# Substitutions in an antibody Fv against a ParE-like toxin domain-containing protein

The target was a bacterial ParE-like toxin domain-containing protein: MNHFTISEFWFHYQQLPKDIRNLADKNFELLRSNPCHPSVRLKKVGNFWSARIGLLYRALAKERAEGLVWFWIGSHHHYDEIIESKE

The starting Fv had a heavy chain (HC) and a light chain (LC), each numbered sequentially: VH: EVQLVESGGGLVQPGRSLRLSCTASGFTLSSYWMSWVRQAPGKGLEWVAEIESISEGGHTEYAESVKGRFTISRDDSKSIVYLQMNSLRTEDTALYYCTRGTESISAGQPLLVAIMAVWGKGTTVTVSS VL: DIQMTQSPSSVSASVGDRVTITCRASQSIGSFLNWYQQKPGKAPKLLIYAASNLESGVPSRFSGSGSGTDFTLTISSLQPEDFASYFCQQVLIYPITFGGGTKVEME

The predicted pose of the binder on its target:
């Protein structure tokens, strides 16, 4: 499964605390090498795919024919707002 | 007054099951993630399980030592959190605490850090033949 | 998993002493660290969250410092009620893990 990031994702990424950015980098490397790794918790949630970044952070992707396009990363509180508001 | 009260502990033989209950009062349980933490006699603290709020999907996480045997669940309408403990082992012997964790809805919080600020008195589980 | 190593495992001290307890994480956890106090027969009590923030109602003689992998809890002038066990906790990733504890004893 291929994974892509877009500029929207990187805008949100830059808002994260440094240690969360480092954890995100590690988790995305695990996602490429072992997508079933427990630390990543890759799941389909409604029309999105979700991955965990530690306890309190999440990333979101939309599925496309060529793979997953990651468009957002942020706190679990903000994640809930996005999931409820849809796309 | 914010309070957590655990119950359901007891003496059981290895391989048996118990269900612990944690009754919450003085706050809206549905607004919080909840955890179980245990402490073996004379030992340190070990996190056991956590359940997110239902509004965030109700996802659960477990310590490796209990995964597949224990199930955390919640009934927000009754303000109760449960820990179903199956296939109990002697090493599960401990005092089990219920704790209130992360708040689901953040209103004006300046720093996002998980804490366990509210603890119950604990309920004792002894697994012995 | 992130291992939390506390030292010392116990310390003997007198009222009025400065007590320093350390906690080391096996990998960087930023400031995602809490400190708890536990008296015999009681539930743990949150003292410090996010490495250095005092929980409401905690005396100012308690302080926390550090970030990354090395953290310190300091009691500036030990009081009789401070004889207890102290635990650090990382909350960056699952599983949530505690340090092994430090028992602060009289003498």
């Amino acid at each position: 499964m291929n994974h892509f990031t877009i500029s929207e994702f990187w805008f949100h990424y830059q808002q994260l605390p440094k240690d969360i950015r480092n954890l995100a980098d590690k988790n995305f490397e695990l996602l490429r090498s072992n997508p079933c790794h427990p630390s990543v918790r890759l799941k389909k949630v409604g029309n999105f795919w979700s991955a965990r970044i530690g306890l309190l952070y999440r990333a979101l992707a939309k599925e496309r024919a060529e793979g997953l396009v990651w468009f957002w990363i942020g706190s679990h509180h903000h994640y809930d707002e996005i999931i409820e508001s849809k796309e | 007054e914010v309070q957590l009260v655990e119950s359901g502990g007891g003496l059981v033989q290895p391989g048996r099951s118990l269900r612990l209950s944690c009754t919450a009062s003085g706050f809206t349980l549905s607004s919080y993630w909840m955890s179980w933490v245990r402490q073996a006699p004379g030992k340190g603290l070990e996190w056991v399980a956590e359940i997110e709020s239902i509004s965030e999907g109700g996802h659960t996480e477990y310590a490796e030592s209990v995964k597949g045997r224990f199930t955390i669940s919640r009934d927000d309408s009754k303000s109760i959190v449960y820990l179903q403990m199956n296939s109990l082992r002697t090493e599960d012997t401990a005092l089990y605490y219920c704790t209130r964790g992360t708040e689901s809805i953040s209103a004006g919080q300046p720093l996002l850090v998980a804490i366990m600020a509210v603890w119950g008195k604990g309920t004792t589980v002894t697994v012995s033949s | 998993d992130i291992q939390m190593t506390q030292s010392p495992s116990s310390v003997s001290a007198s009222v009025g002493d400065r007590v320093t307890i350390t906690c080391r994480a096996s990998q960087s956890i930023g400031s995602f660290l809490n400190w708890y106090q536990q008296k015999p027969g009681k539930a743990p009590k949150l003292l410090i969250y996010a490495a250095s923030n005092l929980e409401s109602g905690v005396p100012s003689r308690f302080s926390g410092s550090g970030s990354g992998t090395d953290f310190t809890l300091t009691i500036s002038s030990l009081q009789p009620e401070d004889f207890a066990s102290y635990f650090c906790q990382q909350v960056l990733i699952y599983p949530i893990t505690f340090g092994g504890g430090t028992k602060v004893e009289m003498e």

Nothing was measured in a lab: all structures were predicted, and each effect was judged from a model's assessment of the interface.

## Trial 1: LC L92V

The substitution LC L92V lowered predicted affinity, so the starting design remained the current lead. In CDR-L3, LC L92 had rested against target L23 while its backbone hydrogen-bonded to that of target L55. The variant could not be placed reliably, leaving its contacts unknown. Valine is shorter than leucine and branches closer to the backbone, so it may have fallen short of target L23 or disturbed the loop.

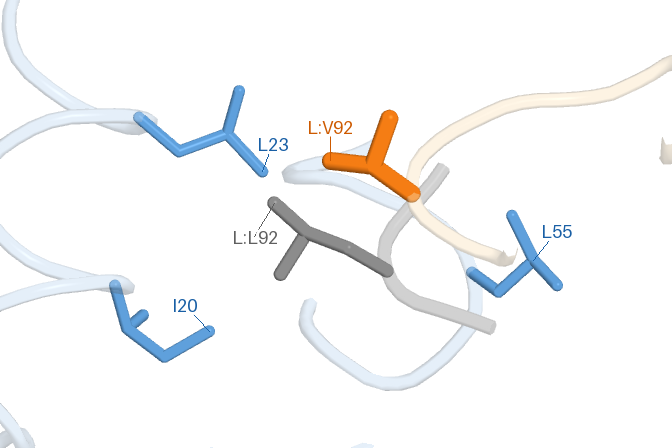
LC L92V is shown with the old side chain in gray, the new one in orange, and target I20, L23 and L55 in blue. These views use one predicted model apiece and draw its polar contacts as dashes; some don't hold up in repeat predictions, and the text doesn't count them.

## Trial 2: HC W33T and LC I29R

Together, HC W33T and LC I29R were computed to be unfavorable, and neither was kept. HC W33 in CDR-H1 had lain against target L56 and H76, whereas LC I29 in CDR-L1 had only grazed target D19. No dependable arrangement emerged for the variant. Threonine cannot cover the area of a tryptophan ring, and arginine might have unsettled CDR-L1, so either could have been responsible.

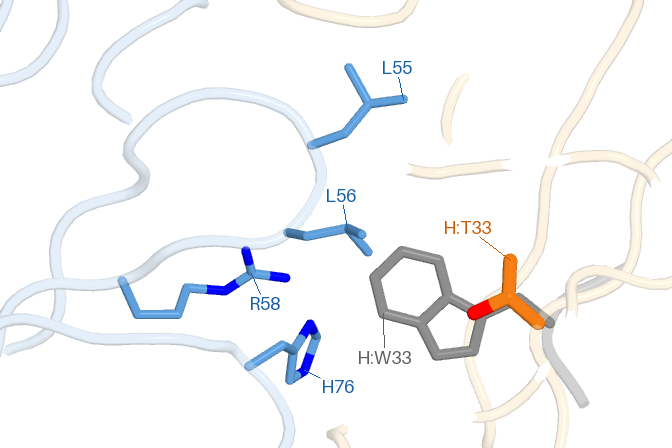
HC W33T is shown beside target L55, L56, R58 and H76.

## Trial 3: HC E103D and LC G30Y

With HC E103D and LC G30Y, predicted affinity was higher, and this variant became the current lead. In CDR-H3, HC E103 had made a backbone hydrogen bond to target H77. The shorter aspartate hydrogen-bonded to both target H76 and H77 and sat against target L56 and H77. In CDR-L1, LC G30 had made a backbone hydrogen bond to target D19, while the tyrosine lay along the target helix at D19, N22 and L23.

Elsewhere, HC L111 gained packing against target P17, D19 and I20. HC W33 lost its packing with target H76, HC E61 its salt bridge to target R52, and HC S104 its backbone hydrogen bond to target H77. Broader coverage of the helix and a closer polar fit at the histidines plausibly outweighed those losses, although neither substitution was tested alone.

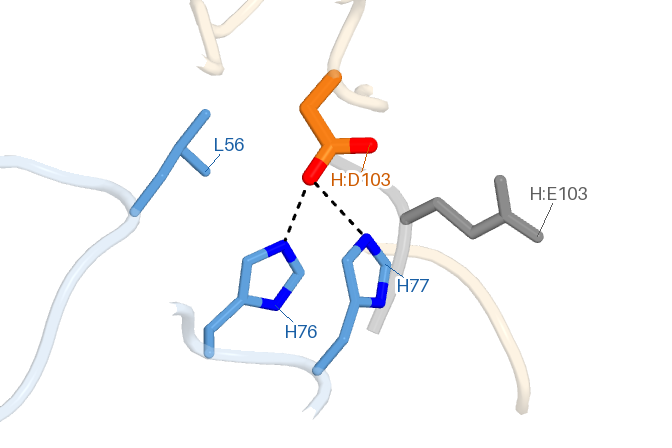
HC E103D is shown with target L56, H76 and H77, with the old binder laid onto the new pose.

## Trial 4: HC S55G and LC L92F

Predicted affinity was far lower after HC S55G and LC L92F, and both were discarded. HC S55 in CDR-H2 had made only glancing contact with target D80 and E84, and LC L92 had still rested on target L23. The new complex was too uncertain to interpret. Phenylalanine may have crowded a space suited to leucine, or glycine may have loosened CDR-H2.

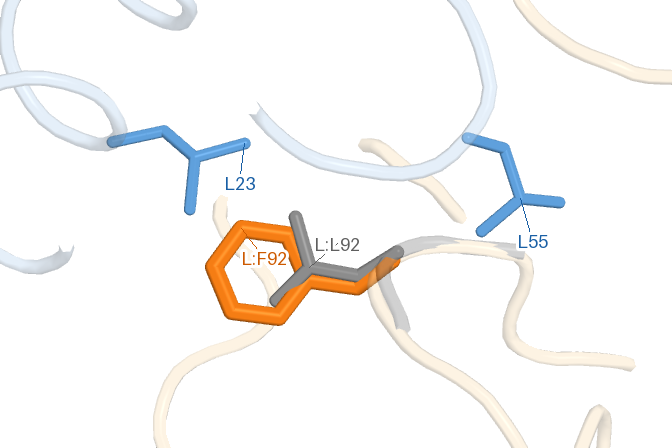
LC L92F appears next to target L23 and L55.

## Trial 5: LC V91I

LC V91I was computed to be strongly unfavorable, leaving the current lead in place. This CDR-L3 valine had only brushed target L55, yet with one more methylene group the model found no trustworthy placement. So slight a contact did not explain so large an effect. One possibility was that the antibody itself had little room for a larger side chain here.

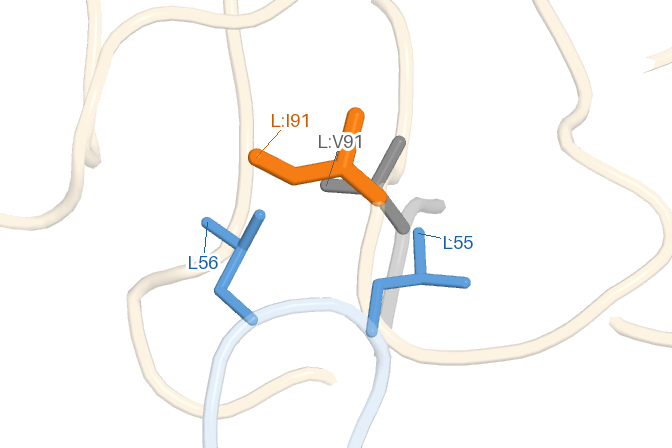
LC V91I is drawn with target L55 and L56.

## Trial 6: LC I93E

LC I93E raised predicted affinity and was carried forward. The CDR-L3 isoleucine had by then only skimmed target S39 and L55, whereas glutamate formed a hydrogen bond to target S39. A carboxylate is a good partner for a serine hydroxyl, and it may have suited this spot better than a hydrophobic group with little to pack against.

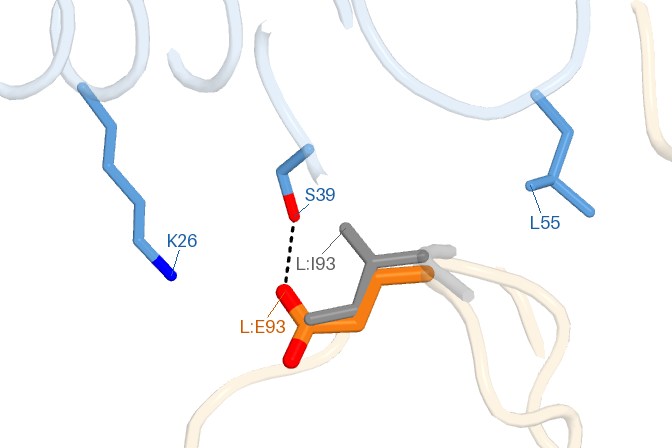
LC I93E is shown near target K26, S39 and L55.

## Trial 7: HC E56S and LC S31Y

Combining HC E56S with LC S31Y gave much lower predicted affinity, and the pair was dropped. HC E56 in CDR-H2 had formed a salt bridge with target R58, hydrogen-bonded to target H76, and packed against target H76 and D80, despite sharing the aspartate's charge. LC S31 in CDR-L1 had held target D19 through backbone and side-chain hydrogen bonds.

The variant's contacts could not be established. Serine lacks glutamate's reach and charge, and tyrosine holds its hydroxyl much farther out than serine, so either set of polar contacts, or both, may have been broken.

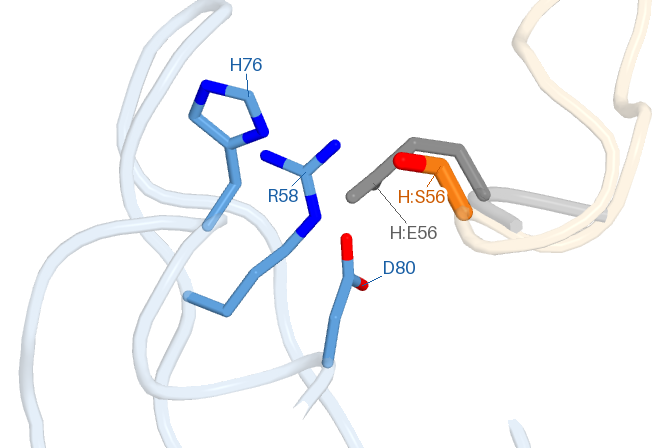
HC E56S appears with target R58, H76 and D80.

## Trial 8: HC L112T

The computed effect of HC L112T was unfavorable, so leucine stayed. This CDR-H3 residue had packed against target L56 and Y57 and made a backbone hydrogen bond to the latter. Threonine kept both packing partners and also hydrogen-bonded to target Y57. With the partners unchanged, the cost probably came from offering them less hydrophobic surface.

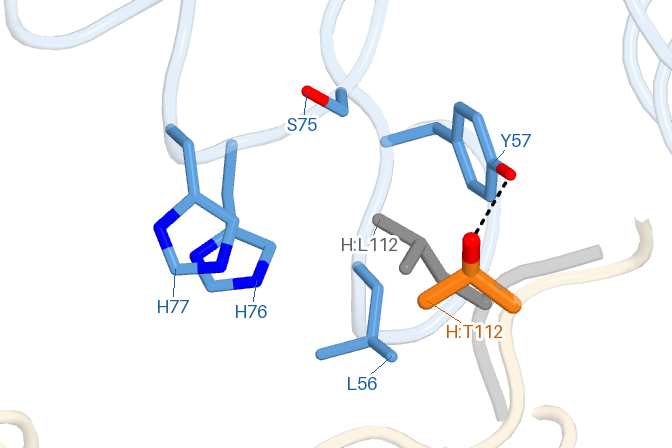
HC L112T is shown among target L56, Y57, S75, H76 and H77.

## Trial 9: LC I96W

LC I96W left predicted affinity lower than that of the current lead and was not retained. In CDR-L3, isoleucine had fitted against target L55, but the larger tryptophan hardly touched it. The heavy chain's contacts shifted too. HC E56 gained a salt bridge to target R52 but lost its hydrogen bond and packing with target H76, and HC H59 traded its hydrogen bond to target K43 for bonding and packing with target R41. The bulky ring seemed to rearrange the interface without fitting its own site.

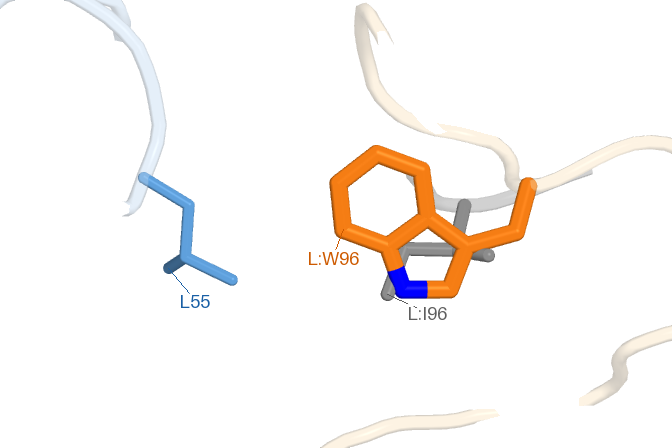
LC I96W is drawn beside target L55.

## Trial 10: HC P110G

HC P110G was computed to be favorable and joined the current lead. At this CDR-H3 position, proline and glycine alike made only marginal contact with target P17 and Y57, so the contacts did not explain the gain. Removing proline's backbone restraint may have let the neighboring HC L111 and HC L112 settle more comfortably.

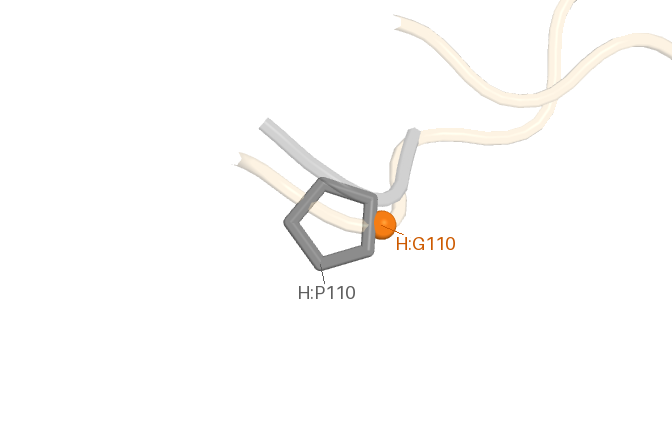
HC P110G is shown with no target residue close enough to draw.

## Trial 11: HC Q109T

Predicted affinity fell with HC Q109T, and glutamine was kept. Both side chains at this CDR-H3 position merely grazed target P17, and HC A114 actually gained packing against target L56. The contacts offered no reason for the decline, though threonine's branching might have altered the loop's preferred shape.

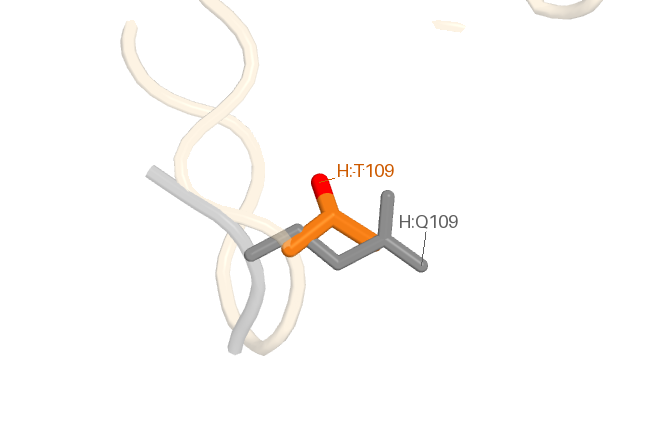
HC Q109T appears alone, with no target residue within drawing range.

## Trial 12: HC I115T

HC I115T was computed to be roughly neutral, and the current lead stood. Neither residue at this CDR-H3 position touched the target consistently. HC A114 gained packing with target L56 while HC D103 lost it, an exchange that may have balanced out.

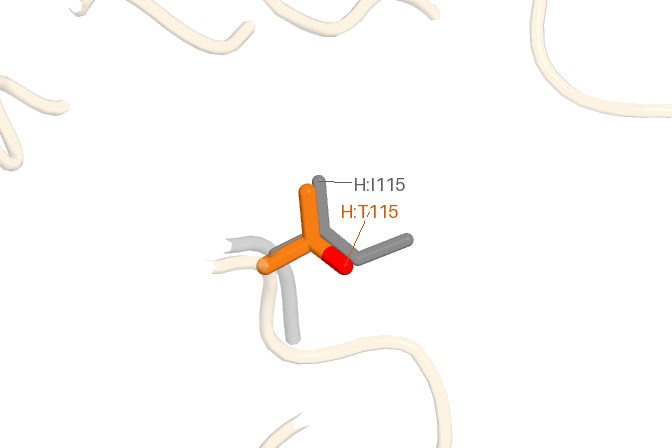
HC I115T is shown without target residues, as none lay near enough.

## Trial 13: HC A107P and LC L92E

The pairing of HC A107P and LC L92E was computed to be highly unfavorable and was set aside. HC A107 in CDR-H3 had made no lasting target contact, while LC L92 had leaned on target L23. The variant's position on the target was uncertain. A charge beside that leucine would be expected to be costly, but proline could also have distorted CDR-H3.

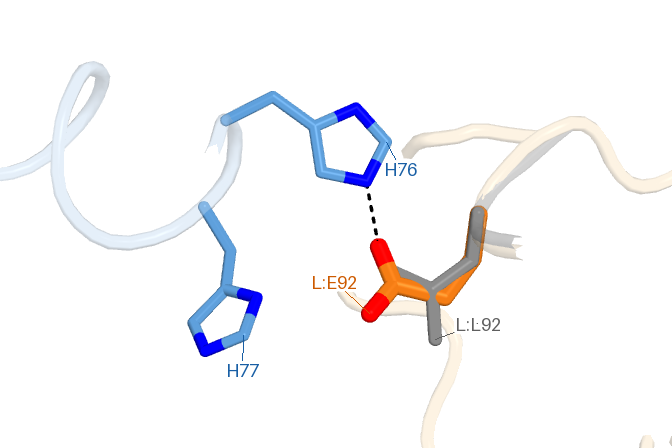
LC L92E is drawn with target H76 and H77, with the old binder superimposed on the new pose.

## Trial 14: HC Q109T and LC L92E

HC Q109T with LC L92E sharply lowered predicted affinity, and neither was adopted. The original residues had offered a faint touch on target P17 and packing against target L23, respectively, and no reliable complex showed what replaced these. HC Q109T alone had done less harm, which pointed to LC L92E as the source of the extra loss, although the two might have interacted.

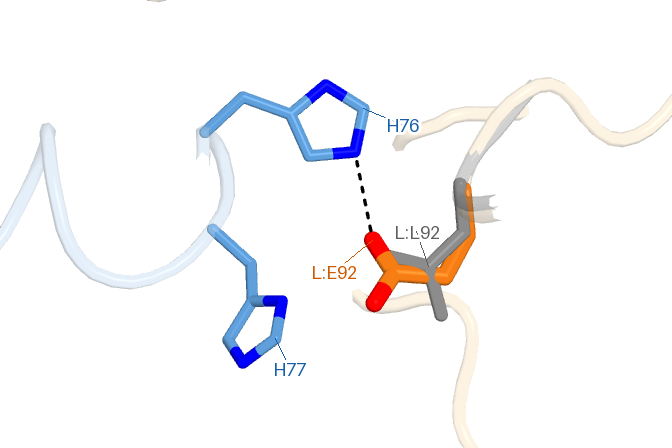
LC L92E appears with target H76 and H77, the old binder overlaid on this variant's pose.

## Trial 15: LC E93R

After LC E93R, predicted affinity was far lower, so glutamate remained. In the current lead, this CDR-L3 glutamate had only lightly touched target S39 and L55, whereas arginine hydrogen-bonded to target S39. That bond had now accompanied both a gain and a large loss, so it could not explain the preference. Charge fitted better: acidic was preferred to neutral, and basic fared poorly, perhaps because of nearby positive groups such as target K26.

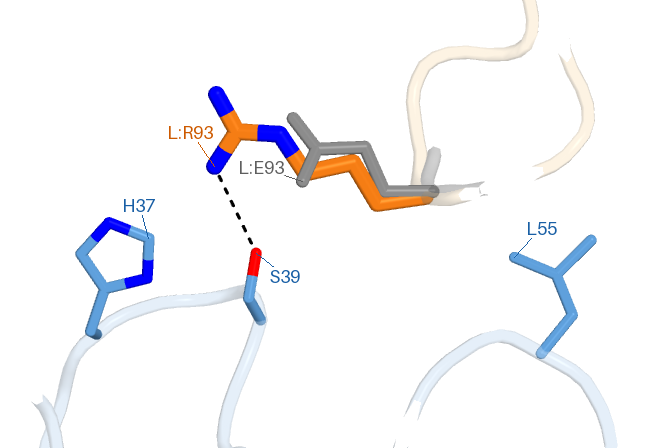
LC E93R is shown near target H37, S39 and L55.

## Trial 16: HC L112Y

HC L112Y was computed to be unfavorable and was not carried forward. Tyrosine preserved leucine's packing and backbone hydrogen bond with target Y57, but it lay against target S75 and H77 in place of target L56. Alongside the threonine result, this suggested that a medium-sized aliphatic side chain best matched this site.

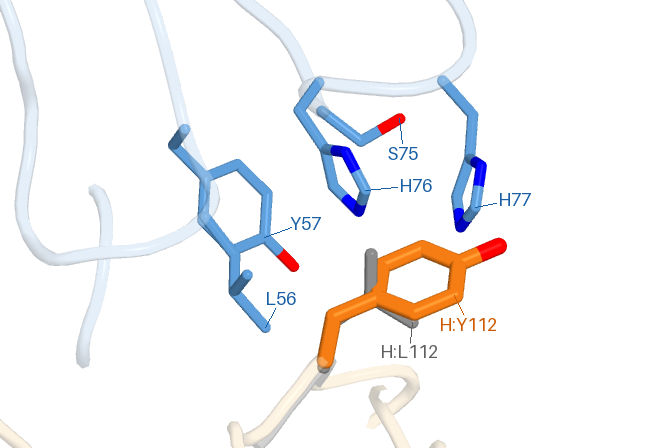
HC L112Y is drawn with target L56, Y57, S75, H76 and H77.

## The final design

The best design was the one from trial 10, carrying HC E103D, HC P110G, LC G30Y and LC I93E. Its predicted affinity was far higher than that of the starting design, and its interface was modelled with moderate confidence.

Its sequence was: VH: EVQLVESGGGLVQPGRSLRLSCTASGFTLSSYWMSWVRQAPGKGLEWVAEIESISEGGHTEYAESVKGRFTISRDDSKSIVYLQMNSLRTEDTALYYCTRGTDSISAGQGLLVAIMAVWGKGTTVTVSS VL: DIQMTQSPSSVSASVGDRVTITCRASQSIYSFLNWYQQKPGKAPKLLIYAASNLESGVPSRFSGSGSGTDFTLTISSLQPEDFASYFCQQVLEYPITFGGGTKVEME

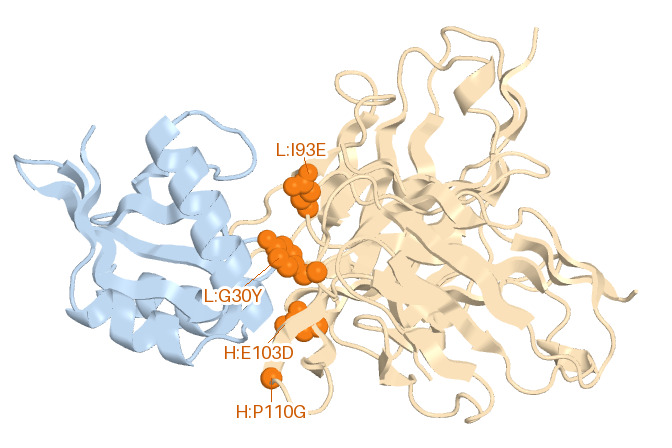
The final complex is shown with the target in pale blue, the binder in pale orange, and side chains that differ from the start as orange spheres.

## What this target wants from a binder

The predictions favored hydrophobic side chains of well-matched size on two target patches. The target's L55, L56 and Y57 stretch was covered by LC Y94, LC I96, HC W33 and HC L112. The region from target P17 to L23 was covered by HC L111, LC Y30, LC F32 and LC L92. Single substitutions supported leucine at LC 92 and HC 112, isoleucine at LC 96, and valine at LC 91.

Polar contacts surrounded these patches. HC D103 hydrogen-bonded to target H76 and H77, HC E56 to target H76, HC H59 to target K43, and LC S31 to target D19. HC E52 and HC E61 formed salt bridges with target R52 and R41, respectively. The predictions favored aspartate at HC 103 and tyrosine at LC 30 as a pair, along with an acidic residue at LC 93 and glycine at HC 110.

They argued against extra bulk at LC 91 or LC 96, arginine at LC 93, threonine at HC 109, and a small polar or large aromatic residue at HC 112. Every variant that replaced LC L92 had lower predicted affinity. So did those that replaced HC W33, HC E56 or LC S31, although these were tested only alongside another substitution.